# Side-chain edits in a minibinder against B1L550

The target surface considered here combines helices bearing charged and aliphatic side chains with a strand and its neighbouring loops. It belongs to the protein with UniProt accession B1L550, and the design that covers it is a 94-residue minibinder. All structures and statements about binding below come from computation, not experiment.

Target sequence: MRLPEELLERARDIHSEAPSHRIKLDRVGSFGLKVPVEFKGFLLLAEADVWVSLPEGRRGVDLSRQVEAIYELSNPPKDPFSLCREAAISLLEKLNYADSSGVSIRFDAPLQDGESLKYYGVEISSIASDEIINKIRVEILGMTACPCTAELIRAYKSSEIAATHTQRSLGILEVSTKAEHPDPDKLASIIERAMSSPLRTYTKRPDEGGLVIRSLSNARLAEDVVREMIHLFLEEFGHLPEDTHILAAVRSMESVHMHDIYAERSFSLDEIRKEISSH

Starting binder: GEIRVTVEIEKDGKRIRFLYRFTSPEELEKALKEIERIIRRKGADRVRITVEASSEEEARRLADKLRELAEELGYDEIEVRREGNRFTVEAERE

In silico complex, binder last:
Amino acid sequence: MRLPEELLERARDIHSEAPSHRIKLDRVGSFGLKVPVEFKGFLLLAEADVWVSLPEGRRGVDLSRQVEAIYELSNPPKDPFSLCREAAISLLEKLNYADSSGVSIRFDAPLQDGESLKYYGVEISSIASDEIINKIRVEILGMTACPCTAELIRAYKSSEIAATHTQRSLGILEVSTKAEHPDPDKLASIIERAMSSPLRTYTKRPDEGGLVIRSLSNARLAEDVVREMIHLFLEEFGHLPEDTHILAAVRSMESVHMHDIYAERSFSLDEIRKEISSH
Amino acid sequence: GEIRVTVEIEKDGKRIRFLYRFTSPEELEKALKEIERIIRRKGADRVRITVEASSEEEARRLADKLRELAEELGYDEIEVRREGNRFTVEAERE
Repeated sequence: MRLPEELLERARDIHSEAPSHRIKLDRVGSFGLKVPVEFKGFLLLAEADVWVSLPEGRRGVDLSRQVEAIYELSNPPKDPFSLCREAAISLLEKLNYADSSGVSIRFDAPLQDGESLKYYGVEISSIASDEIINKIRVEILGMTACPCTAELIRAYKSSEIAATHTQRSLGILEVSTKAEHPDPDKLASIIERAMSSPLRTYTKRPDEGGLVIRSLSNARLAEDVVREMIHLFLEEFGHLPEDTHILAAVRSMESVHMHDIYAERSFSLDEIRKEISSH
Repeated sequence: GEIRVTVEIEKDGKRIRFLYRFTSPEELEKALKEIERIIRRKGADRVRITVEASSEEEARRLADKLRELAEELGYDEIEVRREGNRFTVEAERE
């Protein structure tokens, strides 16, 4: 049933009224939208959130205009980074009472793994006001090998034993910057290179043996994985604005424990450069 | 090397500023297409685009492309200023 459009002339515009309590809101939005994106030739289903600020003098947000803003830009499907930034800008244009807008987009990114694919998690956002702040979070699993146990076994009287425990570890890089979003594949590569070994979708026995030997040869504490991520990040992305903020973290699902190990460092580019140069 | 592009657009007294920083000119065409889509969709009254590159020649080439884009988008007052390897394209329309 479609109601007559003539009723719009008779009905109150509830959204444009002043509220009973004149309190501004930071985020009013539509969350969990399904949007198609195109990434490296793949058509992916992404999940998006869109929002705007709401001033104290306005009762409500035109929520259908929010949804319209991102869906208009998502057909035909396009690069999720352009979609994210363009939608954030479009929200400010369409909802001109807002001081800021935001868009987040989440998807699993394909990554070539021999003759197969593996996937890693990507979440991007863009917050628009008088400037745009772009954020990206990449999460990818790798293998870590414990150096403490490896050293203890090496010291054991039988030099014929090379062993330590290995486990899956989740590496995290999060970047917030005024420049465009960093390439997620480069962030994923930094995380994998910081680990003892990458994980594979599958291996044959000779390849599996090599993977294990690699991980033993690159045994690293969770703390040192985080330090290596930071080192590699600075090599690749040291050119970003000085106020760019980074979080580097590892959550290791230690195979010999009932619990996980976690290590994290957050910093700005300006801050870390001063820290490194003081040593 | 490094290419830096700063875009500032204004519509109805509201300004928005965003940046591109990349080390490869292959990303240039993607950036230009995105900038064009944003400007065309927003219908900006004023646009200021600053380009800085590792050489004056590269920055000039990029600035020339941006001036051409502004002309294609219908801007009728376009100025280009140079400061070493840094070029600023300012475009304005009614």

Each variant is made from, and compared with, the best design so far, called the parent sequence. Edited residues always belong to the binder.

1. Ile16→Met + Tyr20→Ile + Arg21→Tyr + Arg37→Asn alters the second strand and first helix of the starting binder, which has no reliable placement on the target and thus no assignable contacts. The variant is expected to be a weaker binder and is set aside. Its placement is also uncertain, so contacts cannot explain the difference.

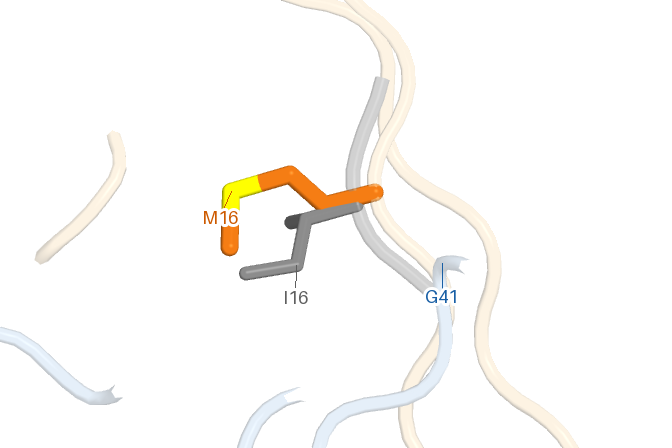
Ile16→Met near target Gly41, with the parent overlaid on the variant's pose, the old side chain gray, the new one orange and the target blue. Each close-up shows one of several predicted models, with close polar atoms joined by dashes; the text goes by what most predictions agree on, which may be fewer bonds.

2. Glu2→Leu + Arg17→Leu + Thr23→Gln + Arg37→Glu changes loop positions 2 and 23, the second strand and the first helix of the same parent. These edits are predicted to diminish binding and are dropped. Again, no dependable interface emerges to suggest why.

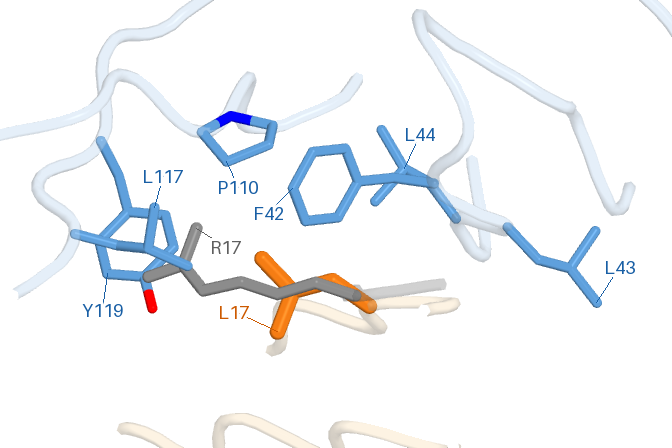
Arg17→Leu near target Phe42, Leu43, Leu44 and Tyr119, with the parent overlaid on the variant's pose.

3. Lys42→Thr + Arg60→Glu + Lys65→Glu + Glu72→Arg + Arg81→Thr replaces charged residues, none with established contacts, in both helices and the fourth strand. The result is expected to be a far stronger binder and becomes the parent sequence. The binder now adopts a defined pose, with Thr42 of its first helix against target Glu93, while the other edited residues make no lasting contact. Position 42 is a plausible contributor, but the edits are not separated, and the more negative overall charge could also matter.

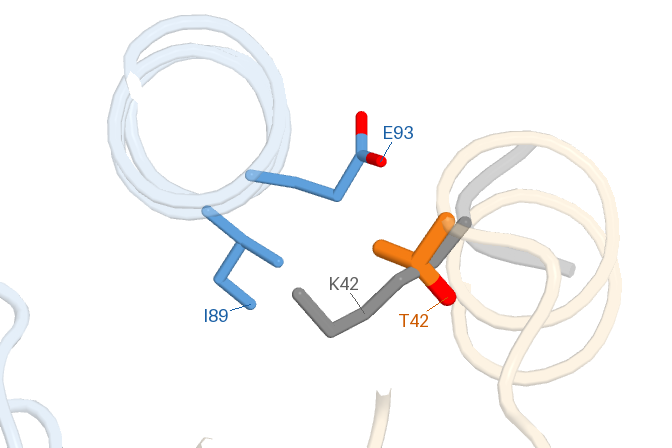
Lys42→Thr beside target Ile89 and Glu93.

4. Leu19→Phe + Arg41→Met + Thr42→Lys spans the second strand and first helix. Binder Leu19 rests on target Lys178 and Ala179 and pairs its backbone with that of Glu180. Binder Arg41 forms a salt bridge with target Glu72 and touches Leu73, while binder Thr42 meets target Glu93. The combination is predicted to diminish binding sharply and is discarded. The defined pose disappears, and any of the three edits could be responsible.

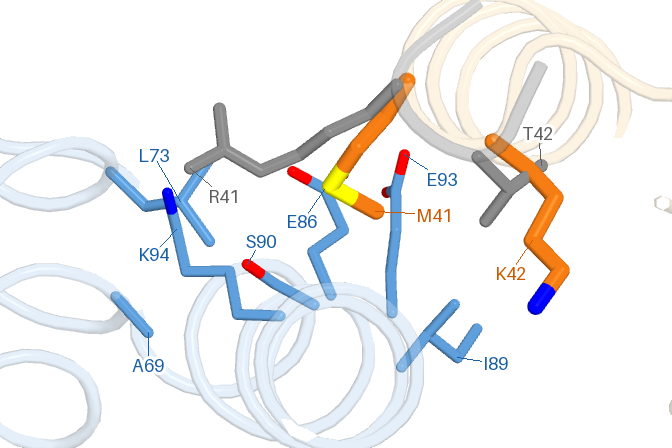
Arg41→Met + Thr42→Lys among target Leu73, Glu86, Ile89, Glu93 and Lys94.

5. Ile16→Tyr + Glu34→His + Arg37→Asn also involves both elements. On the strand, Ile16 touches target Leu92. On the helix, Glu34 hydrogen-bonds to target Ser82 and forms a salt bridge with Arg85, despite lying against the like-charged Glu86. Binder Arg37 pairs with that glutamate, near target Lys78. A much weaker binder is expected, so the parent sequence stands. The variant cannot be placed reliably, perhaps because complementary charges are lost, although the bulky tyrosine may contribute.

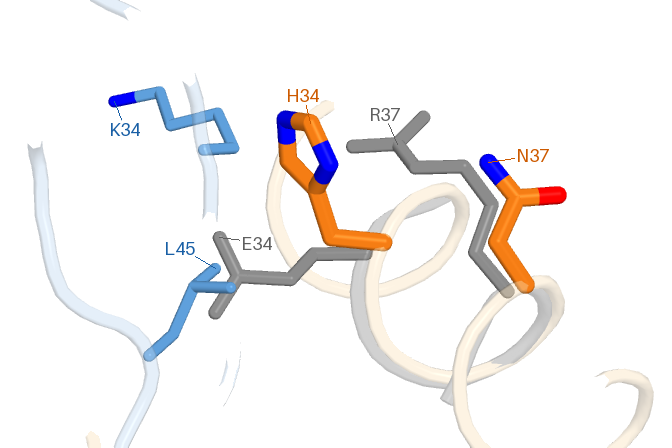
Glu34→His + Arg37→Asn near target Lys34 and Leu45, with the parent overlaid on the variant's pose.

6. Lys14→Arg + Arg21→Val + Glu27→Lys edits both ends of the second strand and a first-helix position without steady contact. Lys14 hydrogen-bonds to the target backbone at Asn96 and Ala98, while Arg21 bonds to target Glu180 and His239 and touches Pro241. Together the edits are predicted to boost binding, and all are carried forward. Arg14 keeps the hydrogen bonds and reaches target Leu92. Val21 retains its backbone bond to target Glu180 and nestles against Ala179 and His239. Better packing may outweigh the placement of Lys27 near the like-charged target Lys186, though no edit is isolated.

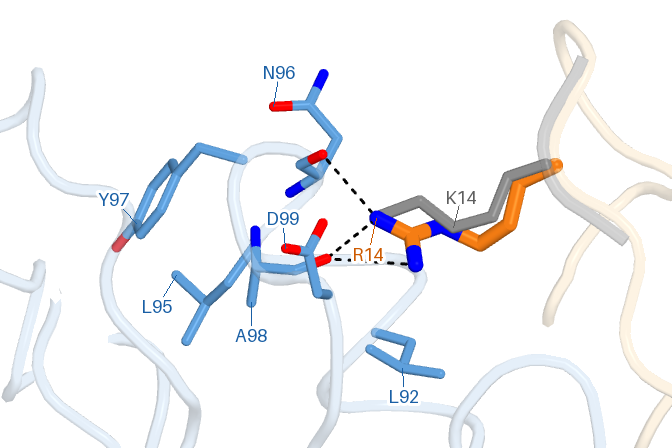
Lys14→Arg beside target Leu92, Asn96 and Ala98.

7. Val21→Ile + Arg41→Leu + Thr42→Phe replaces the valine on target Ala179 and His239, the arginine on Leu73, and the threonine that now only grazes Ile89 and Glu93. Predicted binding is essentially unchanged, and the edits are not kept. Ile21 adds target Pro241, Leu41 touches target Leu73 and Glu86, and Phe42 covers target Ile89. Losses elsewhere may offset these gains, as binder Phe18 leaves Ile89 and binder Leu19 leaves target Lys178 and Ala179.

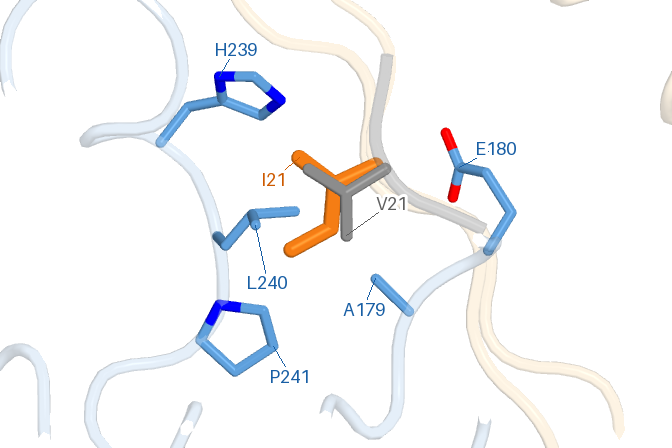
Val21→Ile beside target Ala179, His239 and Pro241.

8. Ile38→Thr puts a smaller, polar residue where the first helix lies against target Glu86 and Ile89. This variant is expected to be a weaker binder, so isoleucine stays. Thr38 touches only Ile89, and binder Arg41 shifts from target Leu73 toward Glu93 and Lys94. The position probably benefits from the larger nonpolar surface of isoleucine.

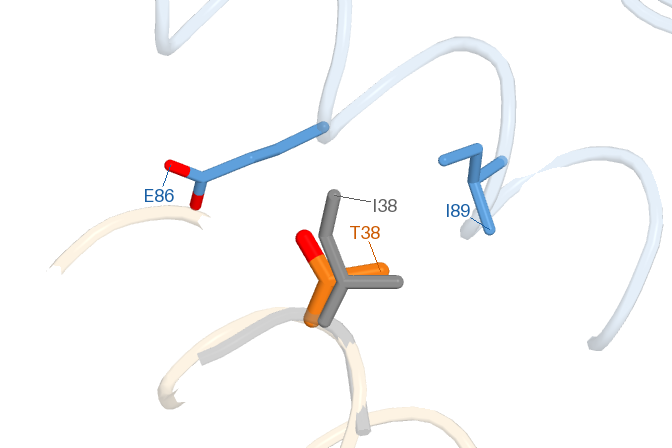
Ile38→Thr beside target Glu86 and Ile89.

9. Arg41→Met alone removes the charge from the helix residue lying on target Leu73. The edit is predicted to diminish binding greatly and is rejected. No trustworthy pose remains to explain the effect. Charge loss seems an insufficient reason, since leucine is tolerated here in variant 7, albeit with other edits. Methionine might also account for the outcome of variant 4.

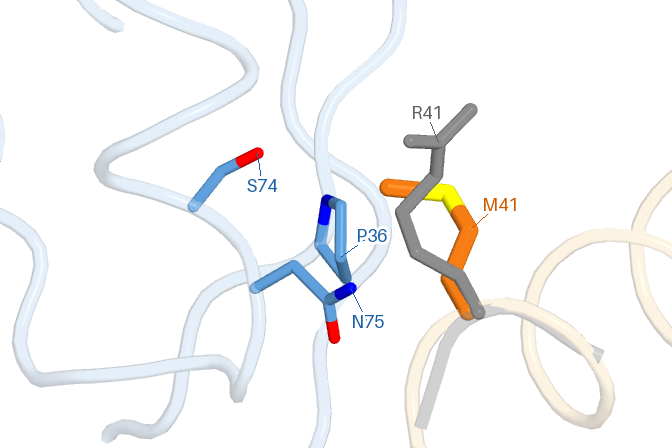
Arg41→Met near target Pro36, Ser74 and Asn75, with the parent overlaid on the variant's pose.

10. Leu19→Met + Ala31→Tyr changes the strand residue on target Lys178 and Ala179 and a first-helix alanine with no persistent partner. Binding is expected to stay about level, and the parent sequence is retained. Met19 keeps the backbone pairing but trades target Ala179 for Pro241, while Tyr31 reaches target Glu180. New polar contacts, from binder Lys30 to target Asp79 and binder Arg41 to target Ser90, bring no evident net benefit.

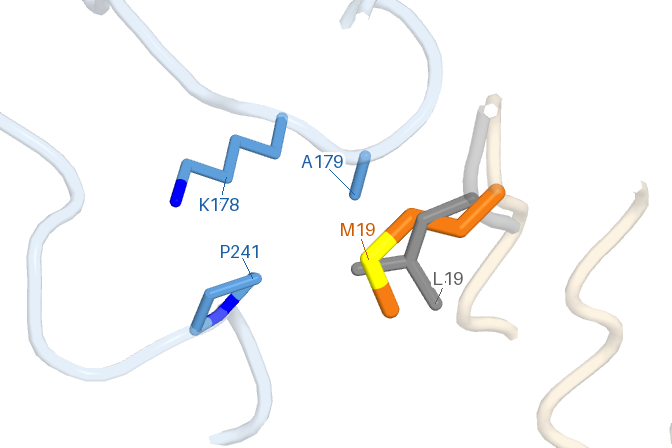
Leu19→Met beside target Lys178, Ala179 and Pro241.

11. Leu19→Met + Arg41→Leu + Thr42→Trp revisits the leucine on target Lys178 and Ala179, the arginine on Leu73, and the threonine skimming Ile89 and Glu93. The variant is expected to be a stronger binder and becomes the parent sequence. Met19 keeps the earlier contacts and adds target Pro241, Leu41 meets target Leu73 and Glu86, and Trp42 spreads over target Ile89, Leu92 and Glu93. Binder Lys11 gains a salt bridge to Glu93, binder Ile16 replaces Phe18 against Ile89, and binder Thr23 reaches target His239. The broad indole ring plausibly covers the helix better than threonine or phenylalanine, but credit belongs to the whole set.

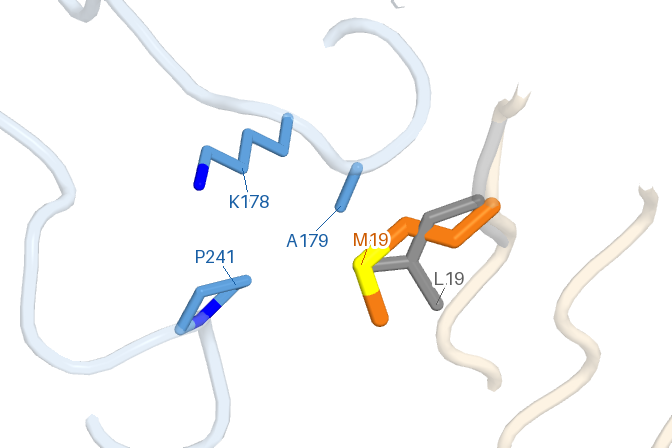
Leu19→Met with target Lys178, Ala179 and Pro241.

12. Ala31→Tyr + Arg40→Lys alters two first-helix residues that lack stable target contacts. The pair is predicted to diminish binding severely and is not adopted. The binder loses its defined placement, which the parent's contacts do not explain. Since Tyr31 is tolerated in variant 10, the cause may be Lys40, the combination or the changed parent.

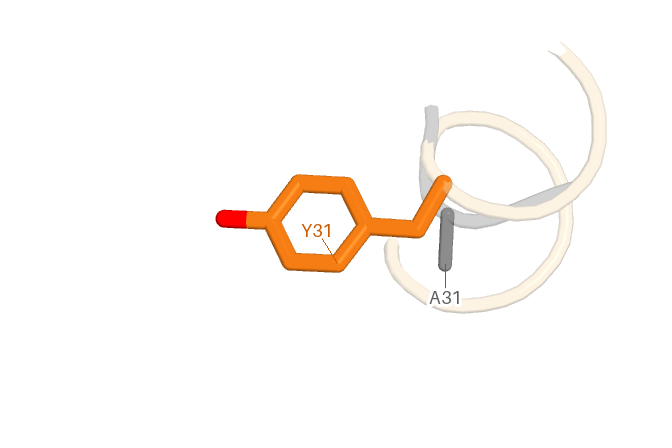
Ala31→Tyr, with the parent overlaid on the variant's pose.

13. Arg4→Lys preserves the charge of a first-strand residue that brushes target His239. No appreciable change in binding is predicted, and arginine remains. Lys4 has no regular partner, suggesting that this marginal contact contributes little.

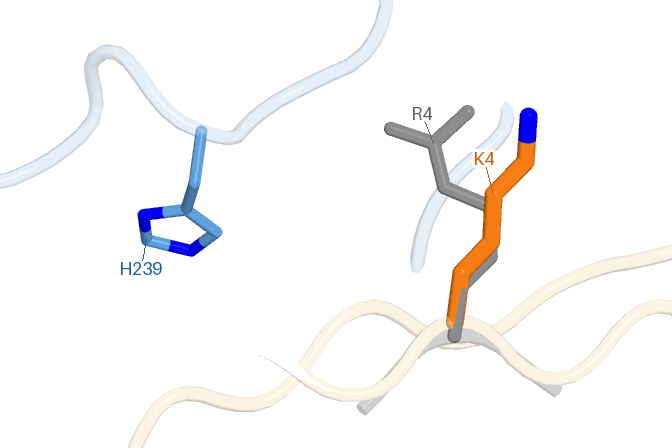
Arg4→Lys near target His239.

14. Met19→Phe places an aromatic ring where methionine touches target Lys178, Ala179 and Pro241 and pairs with the Glu180 backbone. A weaker binder is expected, and methionine is kept. Phe19 still touches Ala179 and Pro241 but loses Lys178, and binder positions 19 and 21 both lose their backbone hydrogen bonds to Glu180. The rigid ring probably displaces the strand, at a cost that a new bond from binder Tyr20 to target Arg85 does not repay.

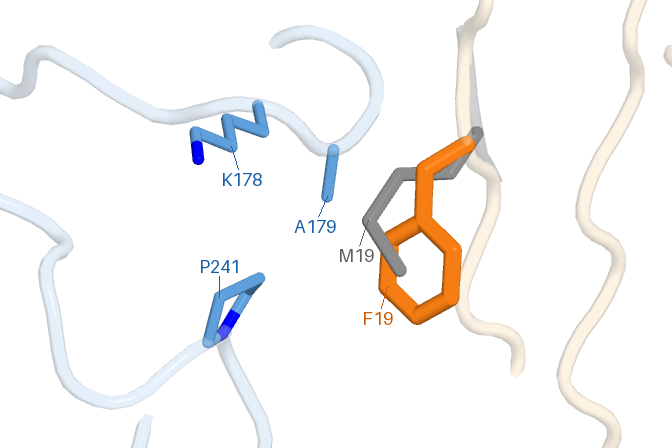
Met19→Phe beside target Lys178, Ala179 and Pro241.

The best design is variant 11, which also carries the edits of variants 3 and 6 and is expected to be a far stronger binder than the start.

Final binder: GEIRVTVEIEKDGRRIRFMYVFTSPEKLEKALKEIERIIRLWGADRVRITVEASSEEEAERLADELRELAERLGYDEIEVTREGNRFTVEAERE

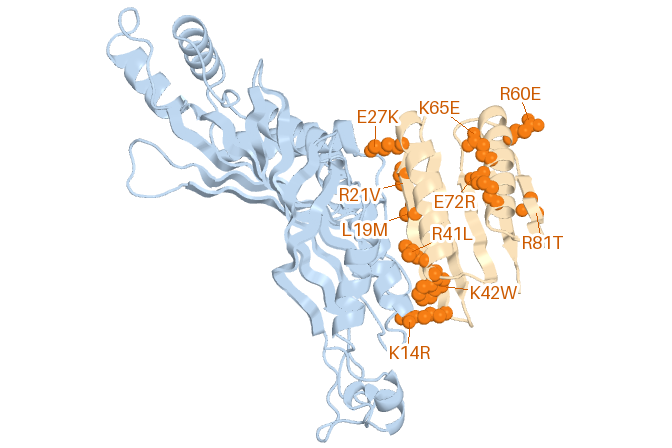
The final complex, with the target pale blue, the binder pale orange and side chains that differ from the start as orange spheres.

The predictions favor a binder that engages this target with both a strand and a helix. Along the strand, the backbone of binder Arg17 bonds to target Asp130 and Ile132, and those of positions 19 and 21 bond to target Glu180. The favored side chains pack without disturbing this pairing: isoleucine at 16, flexible methionine at 19 and compact valine at 21. A long hydrogen-bond donor at 14 reaches the target backbone at Asn96 and Ala98.

On the helix, the predictions favor Glu34 and Arg37 opposite target Arg85 and Glu86, followed by nonpolar Ile38, Leu41 and Trp42 over target Leu73, Ile89 and Leu92. Several of these preferences rest on grouped edits. Single edits argue against phenylalanine at 19, threonine at 38 and methionine at 41. With less certainty, the predictions also discourage removing the charges at 34 and 37 together, or combining Tyr31 with Lys40.